Student: The target is the endoribonuclease YbeY, with this sequence: MNYKIAPFVEPHYPIKKTLLRRAAEATLSTIKVKGKVEITISVIGDRKMRGLNREYCRVDEPTDVLAFPYSLQTGKPKEFITPPSKYLNLGDVIISYPQLIERAAKEDTLVDDMAKMLVVHGCLHLLGYEHEKPQDAQVMESLEDQILSSLS

The starting minibinder is: PSERELKEELFREIEELLREFEEVVREAGLEEDEEFLAIKEYLESVGEFAVAASKSEGDAVGELSAYVIFVGGWVEYAERVKAALNQ

Computed backbone of the complex, before any changes:
């Protein structure tokens, strides 16, 4: 099993990198992904998140999680392929810590449990799962429940 | 359309996308490229999950739809790499 999870947490945010890593690993394991793959997870503030959401989604407000599949990133194919690596880059999951906290409070959920949920949600997006149609949302929610249960 | 008809259509679309991926990779000369070999293994493992999950009742269309999106993204990636190499 060769999953490389690269967590990045801005210095002011008290989220354990191991919690982020375990949630992503559980997602890949549940889907039974084979081979050496890499996911980057970043925990940032609302200012950076708003900038990303505006630039890539055309929504000028922060959100709790964004996922950027490597396959859909544009503009620099050779840069995506050129660096030698034993790990295939699957993409990025970006989480806003302030939005995470706000959502955890609103839903009366532990911060750590909400962080796990957002990581799982973002990783499933990297794997093609969506939630815009009701039947797609049901599949994604069922997988989220299965994965989160495995994390206890 | 019936759930069976939707499932059959999705399998057909998946087969077409995977064939397109291999054709684009071949046209770009990337059949032996380490990254594209890794992408192929990745597509295969996620595809095995999607097929297995689609045999369970109630969720086959959703699982296959997710896999269609997944493969489609990698076809688009292969197309972009091919285009960049032809410049």
């Amino acid at each position: 099993m060769n999953y490389k999870i690269a967590p990045f947490v801005e210095p002011h945010y008290p989220i354990k990198k191991t919690l982020l890593r375990r949630a992503a690993e559980a997602t890949l394991s549940t889907i039974k992904v084979k081979g050496k793959v890499e996911i980057t997870i970043s925990v940032i503030g609302d200012r950076k998140m708003r900038g990303l959401n505006r630039e890539y989604c055309r929504v000028d407000e922060p959100t709790d999680v964004l996922a950027f599949p490597y396959s859909l990133q544009t503009g620099k194919p050779k840069e995506f392929i050129t660096p030698p690596s034993k790990y295939l880059n699957l993409g990025d999951v970006i989480i806003s810590y302030p939005q995470l906290i706000e959502r955890a409070a609103k839903e009366d959920t532990l911060v750590d449990d909400m962080a796990k949920m957002l990581v799982v949600h973002g990783c499933l997006h990297l794997l093609g799962y969506e939630h815009e149609k009701p039947q797609d949302a049901q599949v994604m929610e069922s997988l989220e429940d299965q994965i989160l249960s495995s994390l206890s | 359309p019936s759930e069976r008809e939707l499932k059959e259509e999705l399998f057909r679309e998946i087969e077409e996308l995977l064939r397109e991926f291999e054709e684009v990779v071949r046209e770009a000369g990337l059949e032996e490229d380490e990254e594209f070999l890794a992408i192929k293994e990745y597509l295969e493992s996620v595809g095995e999950f999607a097929v297995a999950a689609s045999k369970s009742e109630g969720d086959a269309v959703g699982e296959l739809s997710a896999y269609v999106i997944f493969v489609g993204g990698w076809v688009e990636y292969a197309e972009r790499v091919k285009a960049a190499l032809n410049q």

Where does it sit?

Tutor: Its second and third helices lie across target helices and loops, meeting hydrophobic residues such as Ile31, Tyr70, Leu88 and Leu127. All structures and outcomes here are computed predictions, with nothing measured in a lab.

Student: Up, down or flat: predicted binding after the binder swap Tyr77Ser?

Tutor: Far down. Tyr77, on the third helix, rests against target Tyr70 and Ser71. With serine, no reliable binding arrangement emerges, perhaps because it cannot replace the ring's broad surface.

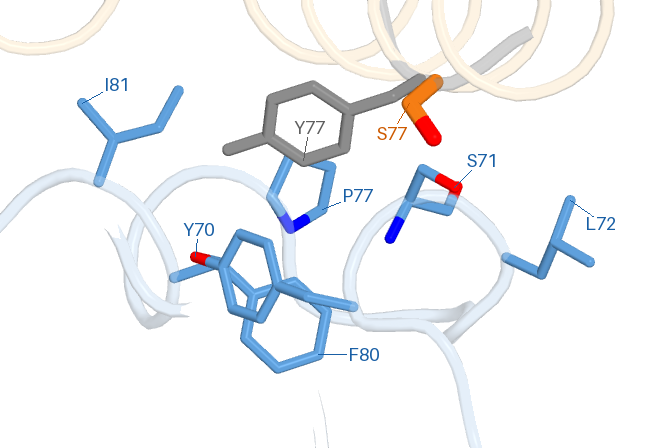
Tyr77Ser overlaid on the earlier pose, with the old side chain gray, the new one orange and target residues, including Tyr70 and Ser71, blue. Dashes in these pictures mark polar contacts in a single prediction; the description keeps to bonds found in a majority of the models.

Student: Would the Tyr42Val variant be expected to bind better or worse than the start?

Tutor: Better, so it becomes the current lead. On the second helix, tyrosine reaches target Val33, Leu88, Leu90 and Leu127, while valine keeps only Leu88. Binder Phe70 gains target Leu90, so less bulk may let neighbors settle differently.

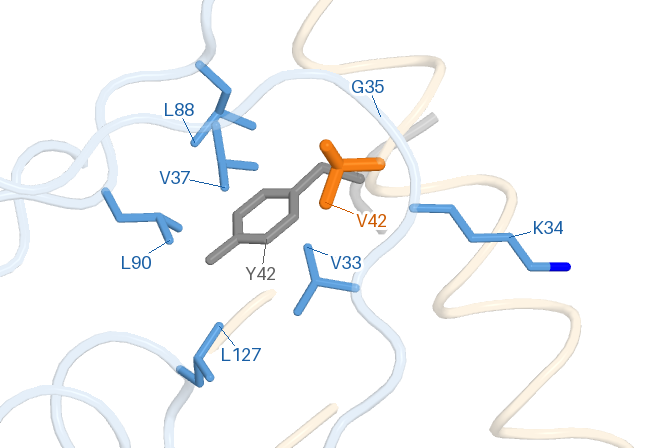
Tyr42Val beside target Val33, Leu88, Leu90 and Leu127.

Student: Does Phe70Asn leave predicted binding intact?

Tutor: No, it impairs it severely. Phe70, on the third helix, lies against target Leu90 and Leu127, and with asparagine the binder cannot be placed confidently. A small polar amide probably suits those leucines poorly.

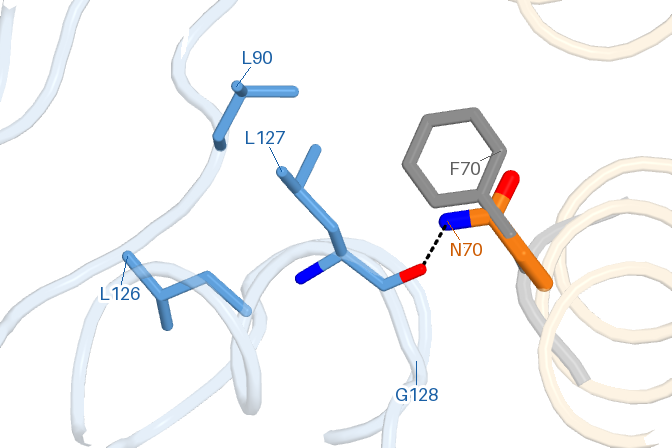
Phe70Asn beside target Leu90, Leu126 and Leu127.

Student: Is modelled binding enhanced by Ala38Gly?

Tutor: No, greatly diminished. Ala38 meets target Tyr87 and Leu88, whereas glycine only grazes Leu88. Losing the methyl group may both weaken packing and loosen the second helix.

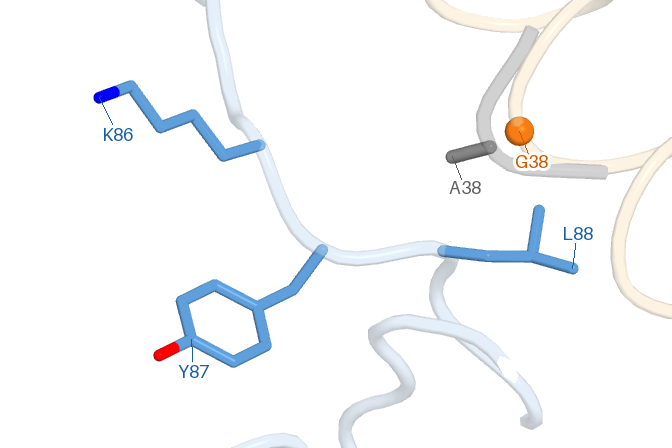
Ala38Gly near target Lys86, Tyr87 and Leu88.

Student: If we make Glu35Ile + Glu63His + Ala66Thr, do we lose predicted affinity?

Tutor: No, we gain it, and this becomes the current lead. Position 35 stays at the fringe. On the third helix, His63 settles against target Val139 and Leu143, where glutamate only brushed Tyr129 and Val139, and position 66 keeps target Gly128 and Tyr129. This variant alone cannot assign the credit.

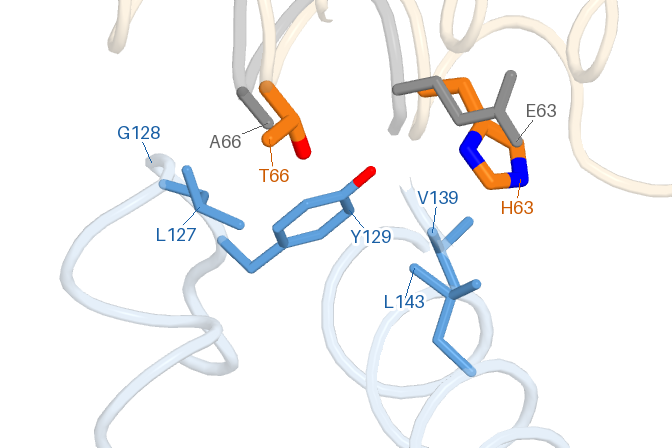
Ala66Thr and Glu63His near target Tyr129, Val139 and Leu143.

Student: Up, down or flat: computed binding after Ile39Val + Phe49Tyr + Tyr77Phe?

Tutor: Sharply down, with no dependable placement. In the current lead, Ile39 meets target Leu88, Phe49 meets Ile31 and Leu143, and Tyr77 meets Tyr70 and Ser71. The shorter side chain, the added hydroxyl or the removed one could each be responsible.

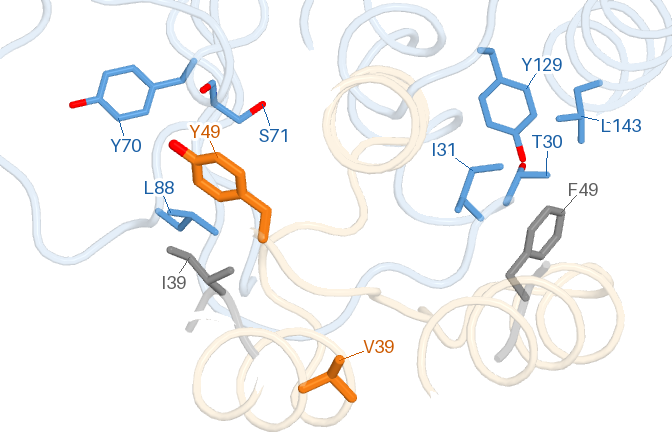
Phe49Tyr and Ile39Val overlaid on the earlier pose, near target Ile31, Leu88 and Leu143.

Student: Would Ser45Lys + His63Thr + Phe70Val be predicted to bind better or worse than the current lead?

Tutor: Far worse, and the complex becomes uncertain. Ser45 had hydrogen-bonded to the backbone of target Lys34, His63 had met Val139 and Leu143, and Phe70 had met Leu127. Lysine may crowd its site while the smaller residues leave gaps, but the effects are entangled.

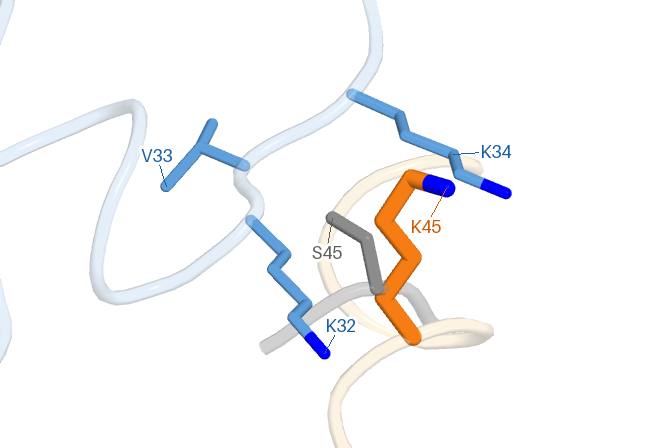
Ser45Lys overlaid on the earlier pose, near target Lys32, Val33 and Lys34.

Student: Does Asp59His leave modelled binding intact?

Tutor: No, it impairs it badly. This loop position still touches target Val139, but the binder shifts, parting Val46 from target Ile31 and His63 from target Leu143. The ring's bulk or the lost negative charge may be the cause.

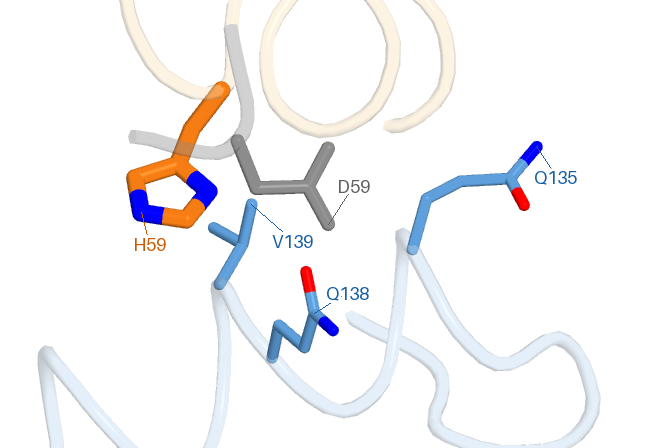
Asp59His near target Gln135, Gln138 and Val139.

Student: Is predicted binding enhanced by Phe70Val alone?

Tutor: No, greatly diminished. Valine touches target Gly128 instead of Leu127, and the second helix loses packing against target Ile31, Val33 and Lys34. Being hydrophobic seems insufficient here without the ring's reach.

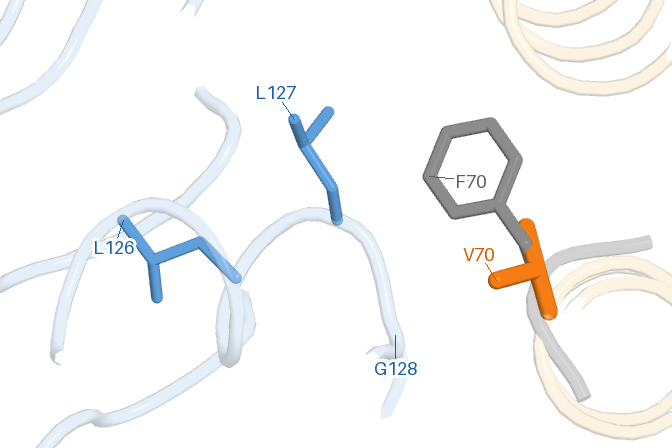
Phe70Val beside target Leu126, Leu127 and Gly128.

Student: If we make Asp59Glu, do we lose computed affinity?

Tutor: No, it is about the same, so the current lead stays. Glutamate only skims target Val139. Since histidine kept that contact and fared badly, charge may matter more than packing here.

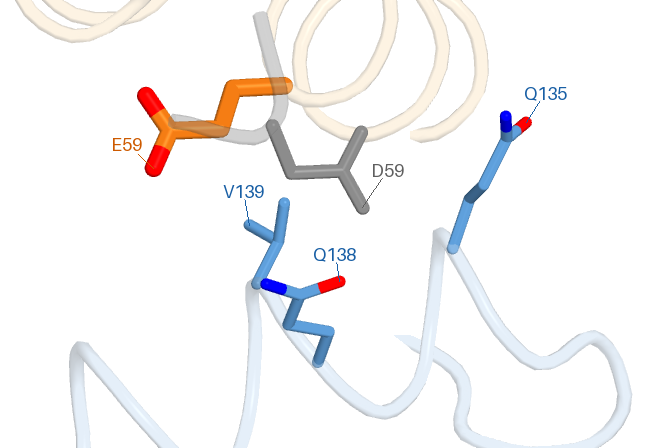
Asp59Glu near target Gln135, Gln138 and Val139.

Student: Up, down or flat: predicted binding after Gly73Gln?

Tutor: Flat, so glycine stays. Glutamine reaches from the third helix to target Leu72, which glycine hardly touches, but binder Trp74 loses target Tyr70. The changes may cancel.

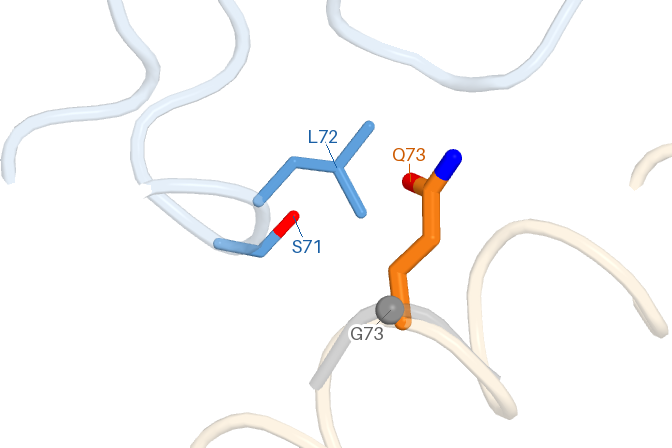
Gly73Gln beside target Ser71 and Leu72.

Student: Would Ile35Glu be expected to bind better or worse than the current lead?

Tutor: Neither; about the same, and isoleucine stays. Both residues make only glancing contact around target Leu88, suggesting that this second-helix position contributed little to the earlier triple swap's gain.

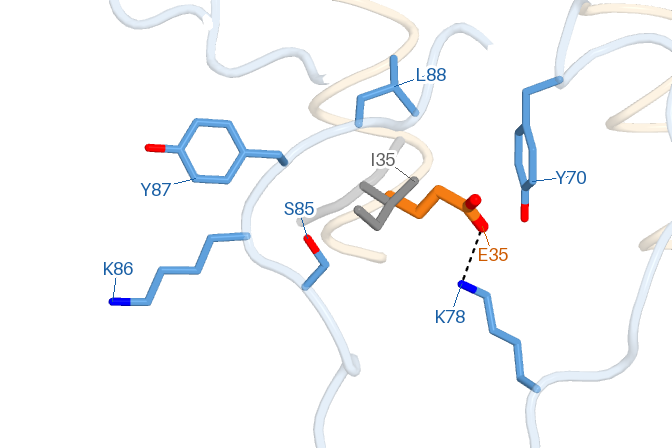
Ile35Glu near target Tyr70, Ser85 and Leu88.

Student: Does Phe49Gln leave computed binding intact?

Tutor: No, it impairs it heavily. From the second helix, Phe49 spans target Ile31 and Leu143, while glutamine retains only Ile31. A flexible polar side chain probably bridges this hydrophobic patch poorly.

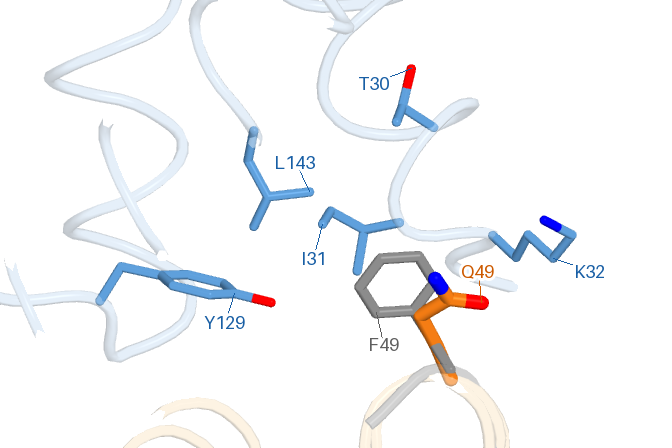
Phe49Gln near target Ile31 and Leu143.

Student: Is modelled binding enhanced by Thr66Ala?

Tutor: Yes, enhanced, making this the current lead. Both residues touch target Gly128 and Tyr129, but now binder His63 trades target Leu143 for packing and a hydrogen bond with Tyr129, and binder Phe70 gains Leu126. Alanine may allow a closer fit. With the result at 35, this points to His63 as the likely source of the triple swap's gain.

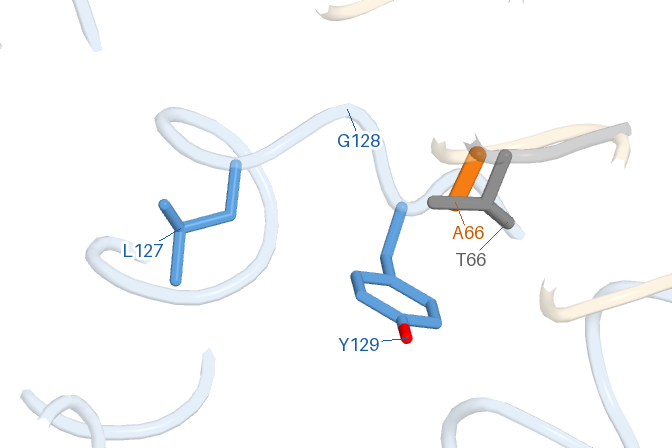
Thr66Ala beside target Leu127, Gly128 and Tyr129.

Student: If we make Ile35Ala, do we lose predicted affinity?

Tutor: No, it is kept, with no gain to displace the current lead. There, Ile35 touches target Pro83, whereas alanine has no consistent partner, so that contact appears dispensable.

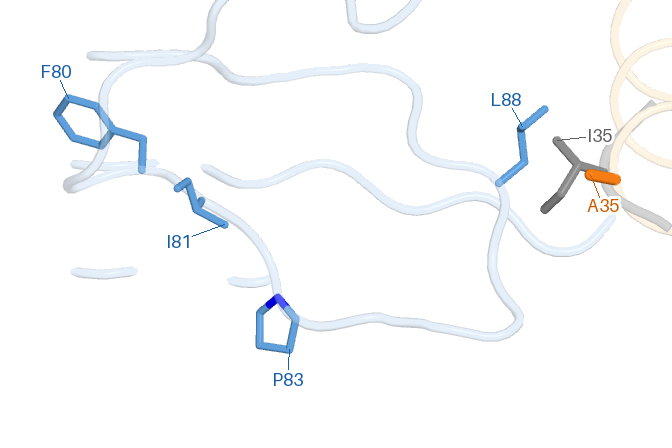
Ile35Ala near target Pro83 and Leu88.

Student: Up, down or flat: computed binding after Ile35Gln + Glu76Arg + Arg80Lys?

Tutor: Flat, so none is carried forward. Position 35 exchanges target Pro83 for Leu88, and position 76 still only brushes Leu72. Arg80 hydrogen-bonds to the target backbone at Ser71 and Gln73, while lysine keeps the Gln73 bond, which may suffice.

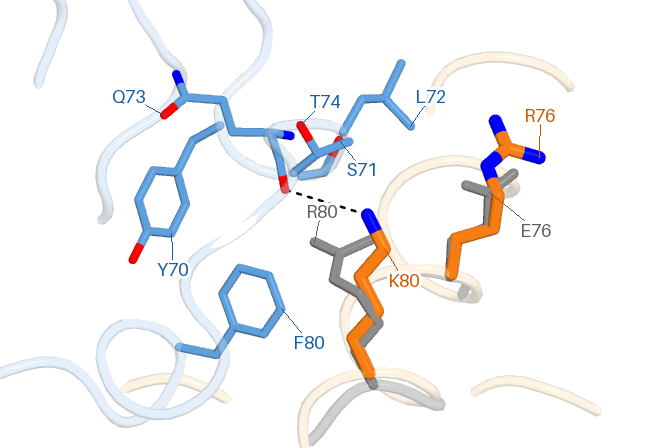
Arg80Lys and Glu76Arg near target Ser71, Leu72 and Gln73.

Student: Which variant is best overall?

Tutor: The one carrying Glu35Ile + Tyr42Val + Glu63His, predicted to bind far better than the start: PSERELKEELFREIEELLREFEEVVREAGLEEDEIFLAIKEVLESVGEFAVAASKSEGDAVGHLSAYVIFVGGWVEYAERVKAALNQ

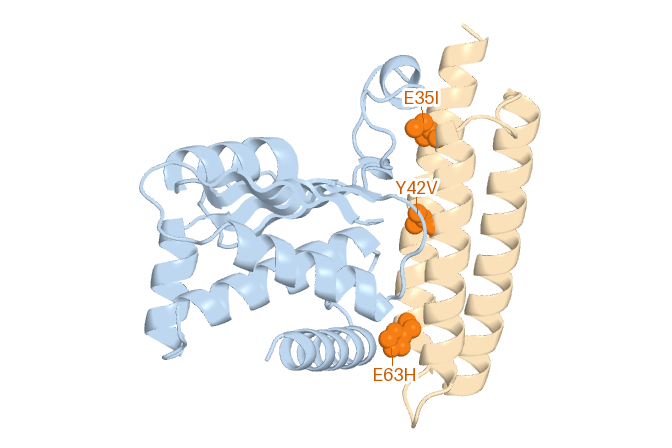
The final complex, with the target pale blue, the binder pale orange and side chains that differ from the start as orange spheres.

Student: What does this target want from a binder?

Tutor: The predictions favor aromatic rings on separate patches: binder Phe49 against target Ile31 and Leu143, Phe70 against Leu126 and Leu127, and Tyr77 against Tyr70, Ser71 and Phe80. Around them, they favor compact binder residues, namely Ala38, Val42 and Ala66, along with histidine at 63 facing target Tyr129 and an acidic residue at 59. Binder positions 35, 73, 76 and 80 tolerate the swaps tried.

They argue against replacing those rings with smaller or polar side chains, putting glycine at 38 or histidine at 59, and adding bulk at 42 or 66. Binder Ile39 and Ser45 are sensible to keep, though they change only within combined swaps, so their own importance remains uncertain.